Interviewer: The target is a helix-hairpin-helix domain-containing protein from Cyanophyceae.

Target sequence: MQGFDDLLELVLARLDRPTARQGGLDEDLCRQVTAVLDRLRAHCRIIDLPNVGPVIAGVLRSLGCATPADLIGCDAIDLYQRLCRQRGGRQDPCVLDVFLSIERFLAGEEPRPWWAYSQERRRRFPNL

Starting minibinder: SSSFSSSDEEASALIRELREGIRLLRAIMENEELIEISEEIAKELIEVMRKLLEQVESPENREEIIRMLEELYDILEELKARRRRRRQ

Backbone model:
């Protein structure tokens, strides 16, 4: 499919308005959406997330996060605080930087190395 | 009249799941062993989103689907480029 045809399709879609469907969306479409998302989720591993190696993957599993889908919408400071409670004390603040990178990536930002988040972490959470 | 917007609420829920799916696709596409699978999934996502766009009335939901399609087309072109480089 050509890039011009894709662009034209999107321009026309912004101008068009479909007829509303009575009773909601087509059931076969909803099943098709679910099927493709389930297939996608089946291929996702925690280790595939940015900045996640075996140590961090183990940490995330101990917090009950078995797949990347378990982390969508997560709050990085909440994860860090839960880890601190689980481990009985303050943890390395760089772990929070990794959690921030995961939170931001799953929210739609391009992946960045974990150290790119250290300045923001120190600004937002100066008492860590 | 009282049943208006029920398809828009259902669509909003699917749109949220599909947006999360795009984030997961970006995660797995970084794994070079999954480039072909990532491309197949991107194509399937495009197909379901085109169909969804035919059924969604809300301007806000329609715009979000269009933005997601733009991102998926970019993802698909990136995956095709990676496959070409790998074959060379």
């Amino acid at each position: 499919m050509q890039g011009f045809d894709d662009l034209l399709e999107l321009v026309l879609a912004r101008l068009d308005r479909p007829t509303a469907r009575q009773g909601g969306l087509d059931e076969d479409l909803c099943r098709q959406v679910t099927a493709v998302l389930d297939r996608l989720r089946a291929h996702c591993r925690i280790i595939d997330l940015p900045n996640v190696g075996p140590v961090i993957a183990g940490v995330l599993r101990s917090l009950g996060c078995a797949t990347p889908a378990d982390l969508i919408g997560c709050d990085a400071i909440d994860l860090y605080q839960r880890l601190c409670r689980q481990r009985g004390g303050r943890q390395d603040p760089c772990v929070l930087d990794v959690f921030l990178s995961i939170e931001r990536f799953l929210a739609g930002e391009e992946p960045r190395p974990w150290w790119a988040y250290s300045q923001e972490r120190r600004r937002r959470f100066p008492n860590l | 009249s009282s049943s208006f917007s029920s398809s828009d609420e259902e669509a909003s829920a699917l749109i949220r799941e599909l947006r999360e799916g795009i984030r997961l696709l970006r995660a797995i596409m970084e794994n070079e062993e999954l480039i072909e699978i990532s491309e197949e999934i991107a194509k399937e996502l495009i197909e379901v989103m085109r169909k969804l766009l035919e059924q969604v009335e809300s301007p806000e939901n329609r715009e979000e689907i269009i933005r997601m399609l733009e991102e998926l087309y970019d993802i698909l072109e990136e995956l095709k480029a990676r496959r070409r480089r790998r074959r060379q």

Designer: Every structure and binding outcome here is computed rather than measured.

Interviewer: What is the expected outcome of the binder swaps E10H and E40D?

Designer: Probably unchanged binding, so the starting design remains the parent. In helix 1, H10 still rests against target L25 but loses the hydrogen bond to its backbone. In helix 2, the shorter D40 gives up the salt bridge to target R39. Neither polar contact seems essential.

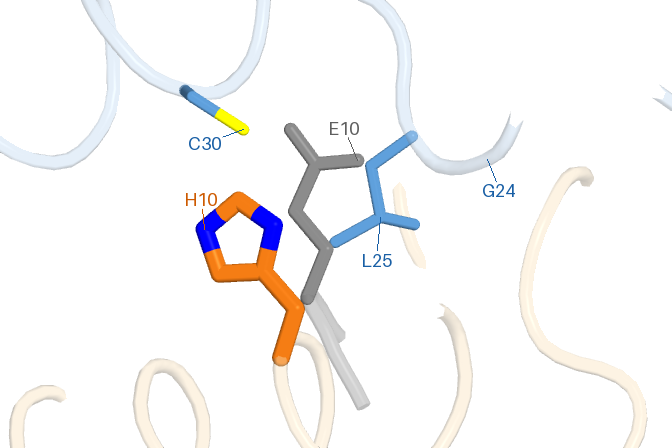
Binder swap E10H, with the old side chain gray, the new one orange, and target G24, L25 and C30 blue. In every panel, a dashed line is a polar contact in that particular model; the discussion ignores those that don't recur across predictions.

Interviewer: Is the R23I design worse at binding than the parent?

Designer: No, it is predicted to be better, and becomes the parent. This helix 1 arginine lies against target L106 and G108, while isoleucine meets target I72 and L106. A branched hydrocarbon plausibly suits that nonpolar pair better than a long, charged chain. Binder V48 also picks up target L29.

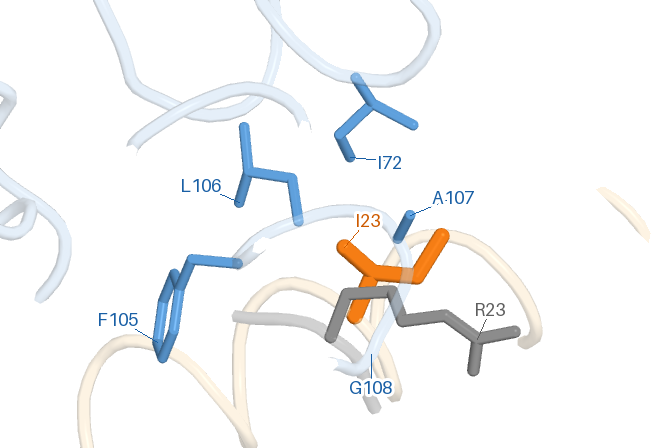
R23I beside target I72, F105, L106, A107 and G108.

Interviewer: Would L24E bind less well than the parent?

Designer: Yes, less well in the prediction, so leucine stays. From helix 1, it nestles among target L40, C44, P68, A69 and I72. Glutamate keeps target L40 and C44 and forms a salt bridge with R41, but binder E17 loses its own bridge to that arginine. The new pairing apparently cannot pay for putting a charge in a hydrophobic patch.

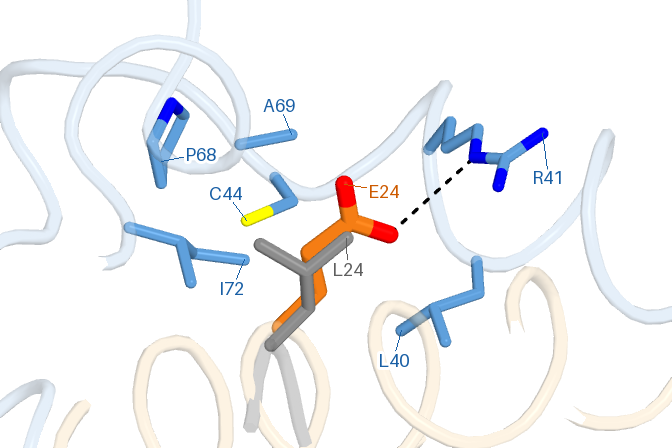
L24E among target L40, R41, C44, P68, A69 and I72.

Interviewer: What is expected of I23F?

Designer: Probably greatly diminished binding, so it is dropped. Phenylalanine loses target I72 and only grazes L106, A107 and G108. Being hydrophobic seems insufficient here, and the rigid ring may not fit where isoleucine does.

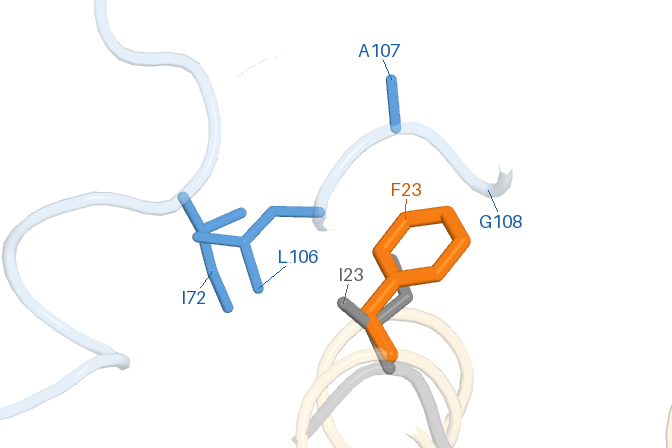
I23F near target I72, L106, A107 and G108.

Interviewer: Is the design with E44K and L69A worse than the parent?

Designer: No, it is computed to be equivalent, and the parent stays. In helix 2, K44 keeps target V36 and trades the salt bridge with target R39 for a hydrogen bond to Q32. In helix 3, alanine loses leucine's contact with target L10. These changes may each be minor, or may offset one another.

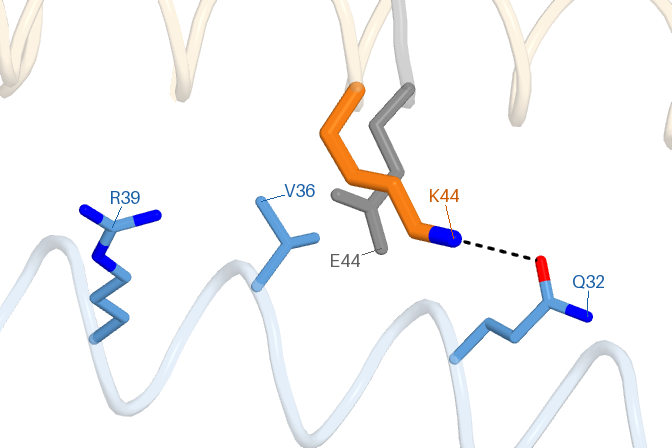
E44K with target Q32, V36 and R39.

Interviewer: Would L14H with I28Q bind less well?

Designer: No, about as well in the model, and neither is kept. Both sit in helix 1. Binder position 14 shifts from target L25 to C30 and V33, while Q28 holds on to target L40 and H43 but loses C44. As a pair, these more polar residues appear tolerated.

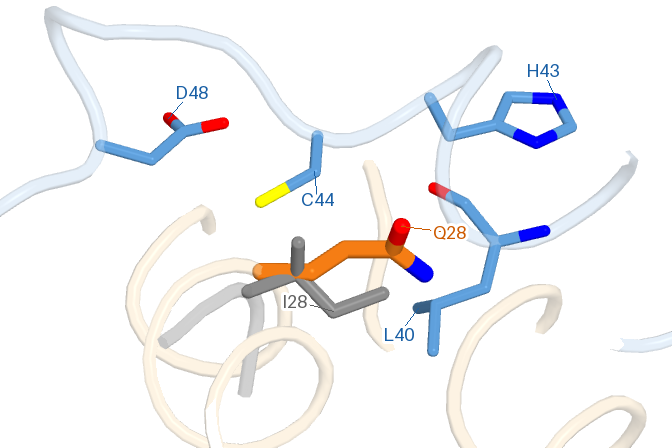
I28Q beside target L40, H43, C44 and D48.

Interviewer: What is the expected outcome of G21L with E44R?

Designer: Binding is predicted to fall sharply, and both are discarded. The design has no reliable placement on the target, so new contacts cannot be read. In the parent, helix 1's G21 just brushes target L37 and L40, and binder E44 pairs with target R39. Leucine might crowd that close approach, and arginine might repel R39, but neither can be blamed alone.

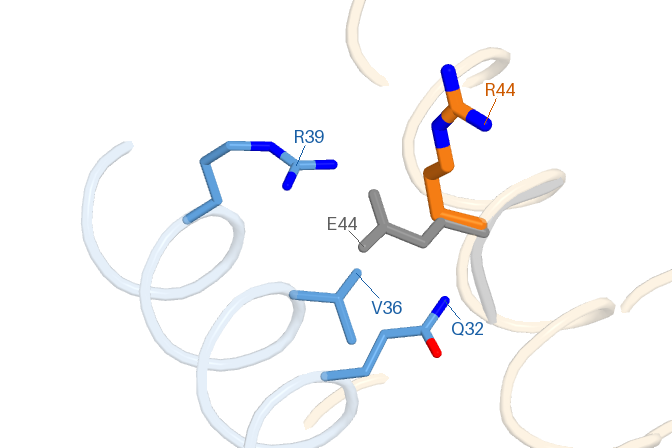
E44R, laid onto the parent's pose, with target Q32, V36 and R39.

Interviewer: Is the design with S3P and E30Q worse than the parent?

Designer: No, its predicted binding is better, and both swaps carry forward. Binder position 3, in a loop, has no lasting target contact either way. In helix 1, E30 only skims target P111, whereas Q30 settles against target F105. Binder N31 gains target D48, while binder A27 loses its packing against F105. Removing a negative charge near D48 may help, though the swaps are not separated.

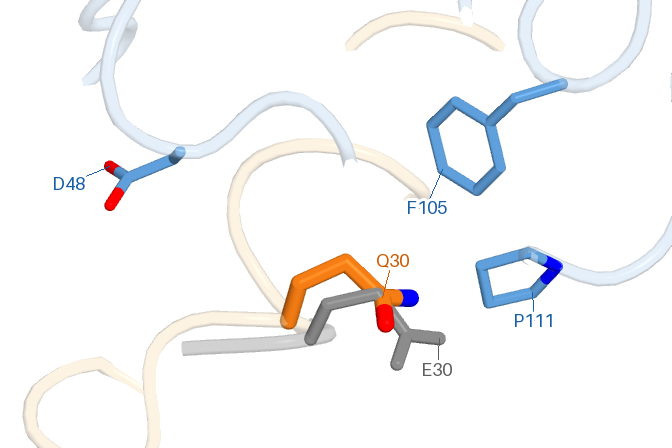
E30Q with target D48, F105 and P111.

Interviewer: Would L24E bind less well than this new parent?

Designer: Yes, it is expected to bind less well, and is dropped. This time glutamate touches target L40, C44 and A69 and bridges to R41, but it still loses P68 and I72. The same outcome in a second background supports a nonpolar preference here.

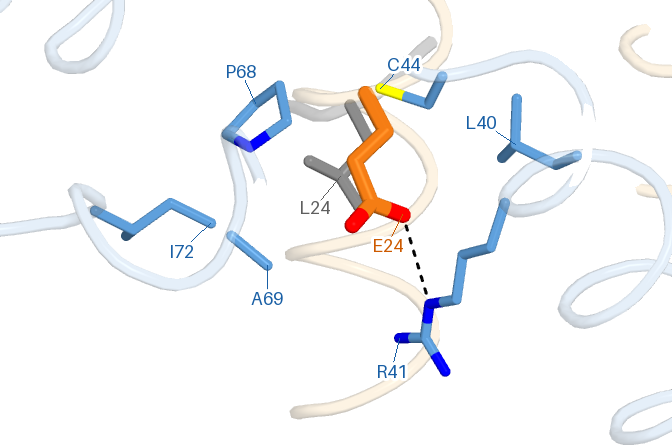
L24E with target L40, R41, C44, P68, A69 and I72.

Interviewer: What is expected of D8R?

Designer: Probably unchanged binding, so the parent stands. Neither side chain at this helix 1 position steadily engages the target, which may be why reversing the charge matters so little.

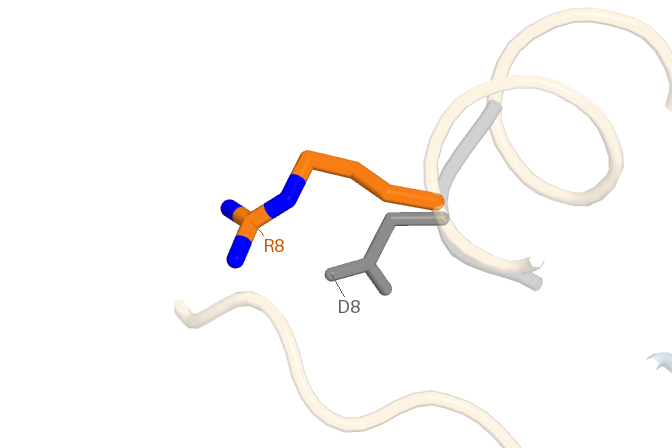
D8R, with no target residue close enough to draw.

Interviewer: Is the design with I23Y and L76W worse?

Designer: Yes, it is modelled as worse, and is set aside. Tyrosine lies along target L106, A107 and G108 but, like phenylalanine, loses I72. Position 76, in binder helix 3, makes no lasting target contact before or after. Binder R62 also loses a salt bridge to target D16. The I23F result casts suspicion on the tyrosine, though W76 could contribute.

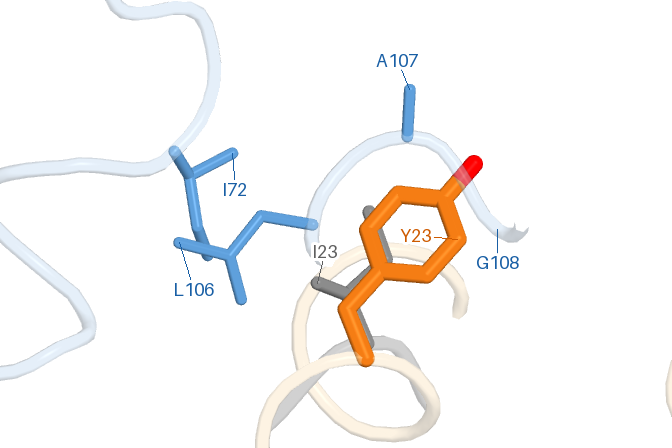
I23Y near target I72, L106, A107 and G108.

Interviewer: Would S7R bind less well than the parent?

Designer: No, about as well by prediction, so serine stays. Early in helix 1, it touches target G24 and L25. Arginine keeps those and adds hydrogen bonds to the backbone of target R21 and G23. It also brings its positive charge close to R21's, which may cancel the gain.

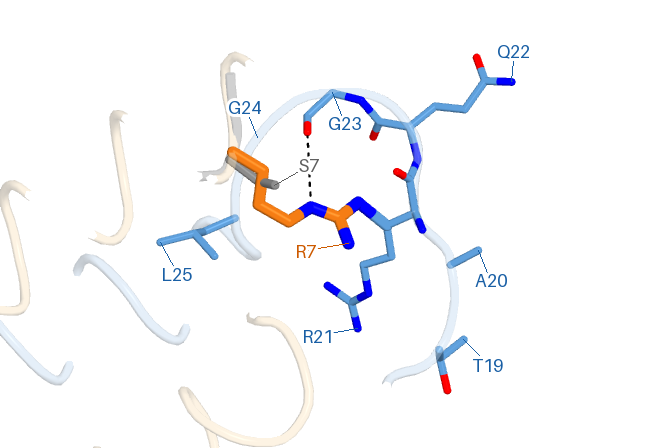
S7R beside the target stretch from T19 to L25.

Interviewer: What is the expected outcome of E17N?

Designer: Probably unchanged binding, and it is not kept. The helix 1 glutamate forms a salt bridge with target R41, while asparagine merely grazes target L37. That bridge appears dispensable, perhaps because water competes well for such charges.

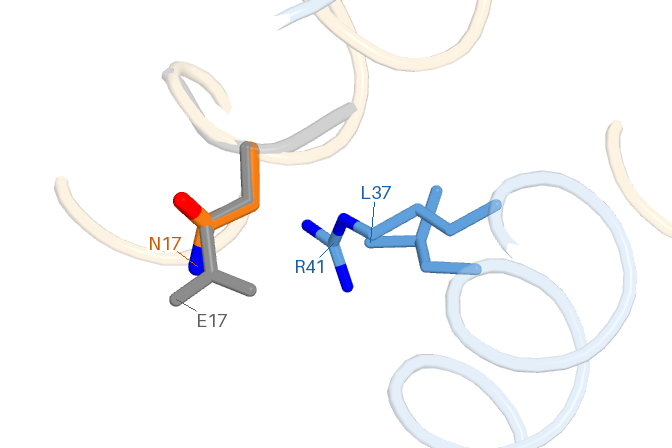
E17N with target L37 and R41.

Interviewer: Is I28Y worse at binding than the parent?

Designer: Yes, far worse in the prediction, so isoleucine stays. Tyrosine retains target H43 and C44 but loses L40, and binder N31 and V48 lose target D48 and L29, respectively. Since glutamine is tolerated here alongside L14H, the ring's bulk is a likelier problem than its polarity.

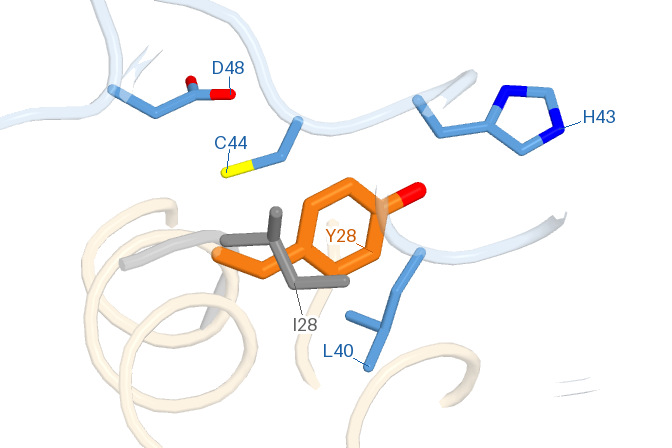
I28Y beside target L40, H43, C44 and D48.

Interviewer: Would A27V bind less well?

Designer: No, it is predicted to bind better, and becomes the parent. In helix 1, alanine hardly reaches target D48, L49 and F105. Valine packs against all of them and target P68. Its extra methyl groups seem to fill a small, mostly nonpolar hollow.

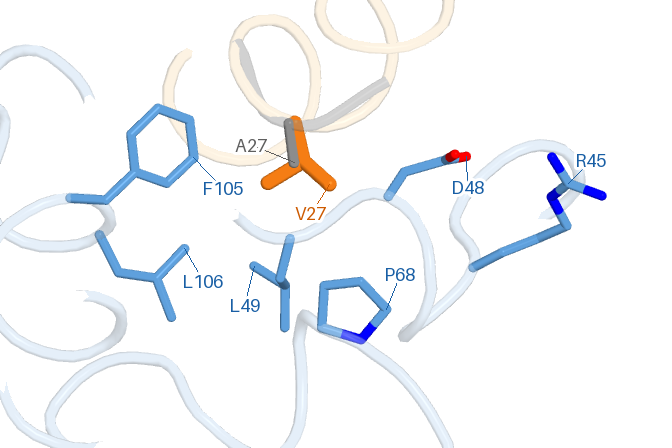
A27V among target R45, D48, L49, P68, F105 and L106.

Interviewer: What is expected of E57K?

Designer: Probably unchanged binding, leaving the parent in place. This loop glutamate touches target P18 and A20. Lysine touches target A20 and R21, hydrogen bonding to the latter's backbone, while binder Y73 loses its hydrogen bond to target E9. It looks like an even trade.

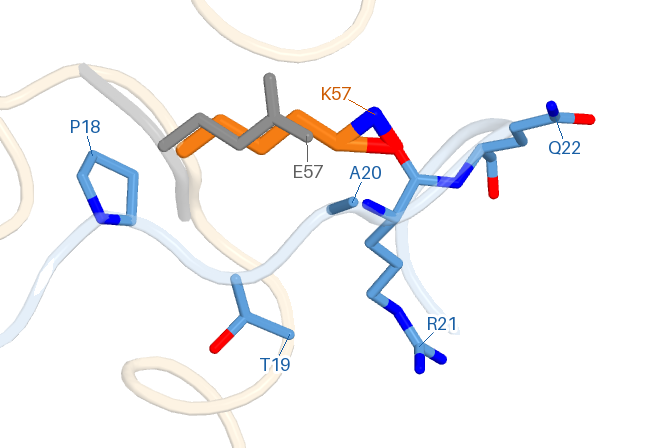
E57K beside the target stretch from P18 to Q22.

Interviewer: Is L14V worse than the parent?

Designer: No, its computed binding is equivalent, and leucine stays. In helix 1, valine keeps target L25 and adds V33, but the binder's own L25 loses target L40. The packing seems to be redistributed without a net gain.

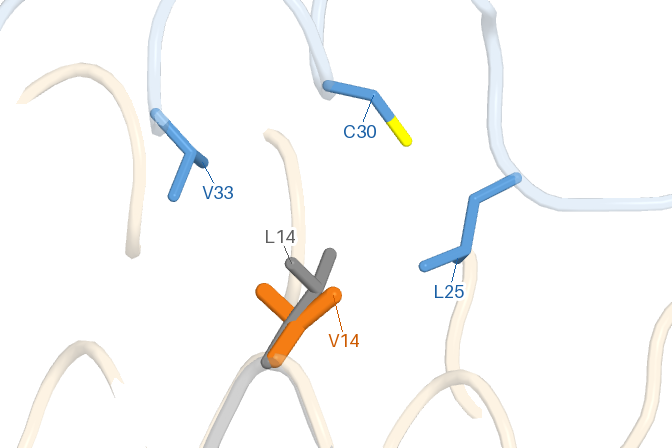
L14V with target L25, C30 and V33.

Interviewer: Would E54D bind less well?

Designer: No, it is expected to bind about as well, and is not adopted. The helix 2 glutamate only brushes target T19, and the shorter aspartate has no lasting contact, so there is probably little to lose.

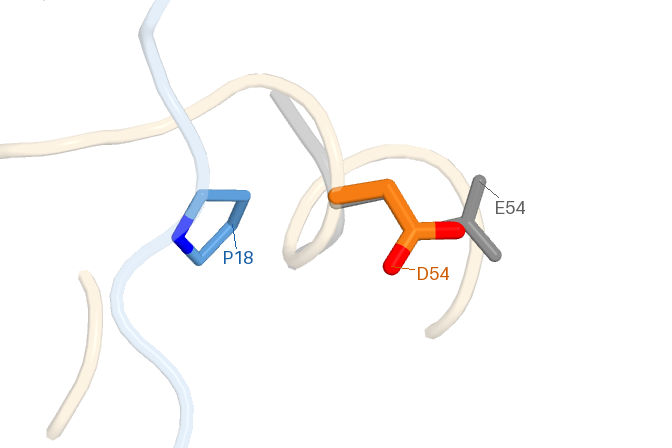
E54D near target P18.

Interviewer: Which design is best overall?

Designer: The one carrying S3P, R23I, A27V and E30Q. It is predicted to bind far better than the start, with a confidently modelled interface.

Its sequence: SSPFSSSDEEASALIRELREGIILLRVIMQNEELIEISEEIAKELIEVMRKLLEQVESPENREEIIRMLEELYDILEELKARRRRRRQ

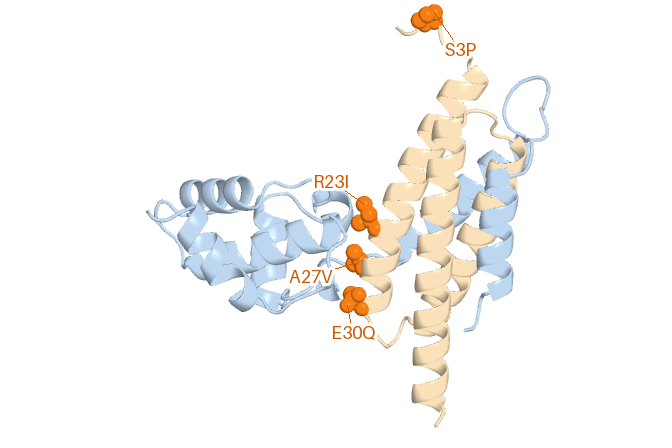
The final complex, with the target pale blue, the binder pale orange, and side chains that differ from the start as orange spheres.

Interviewer: What does this target want from a binder?

Designer: The predictions favor snug aliphatic side chains along binder helix 1: isoleucine at 23 against target I72 and L106, leucine at 24 in the patch around target L40, P68 and I72, and valine at 27 against target L49, P68 and F105. Binder I28 suits target L40, H43 and C44, and binder Q30 is favored at least in company with P3.

The other helices extend the modelled interface, though most of their positions go untested. Binder I41, L45, V48 and L52 cover target L40, V36, V33 and L29. Binder I66 and Y73 meet target L10, while binder E63 and E70 pair with target R14.

The predictions argue against aromatic rings at binder positions 23 and 28, glutamate at 24, and G21L combined with E44R. Reshuffling peripheral salt bridges and hydrogen bonds changes little, and the clearest predicted gains come from matching side-chain size and shape to the target's nonpolar surface.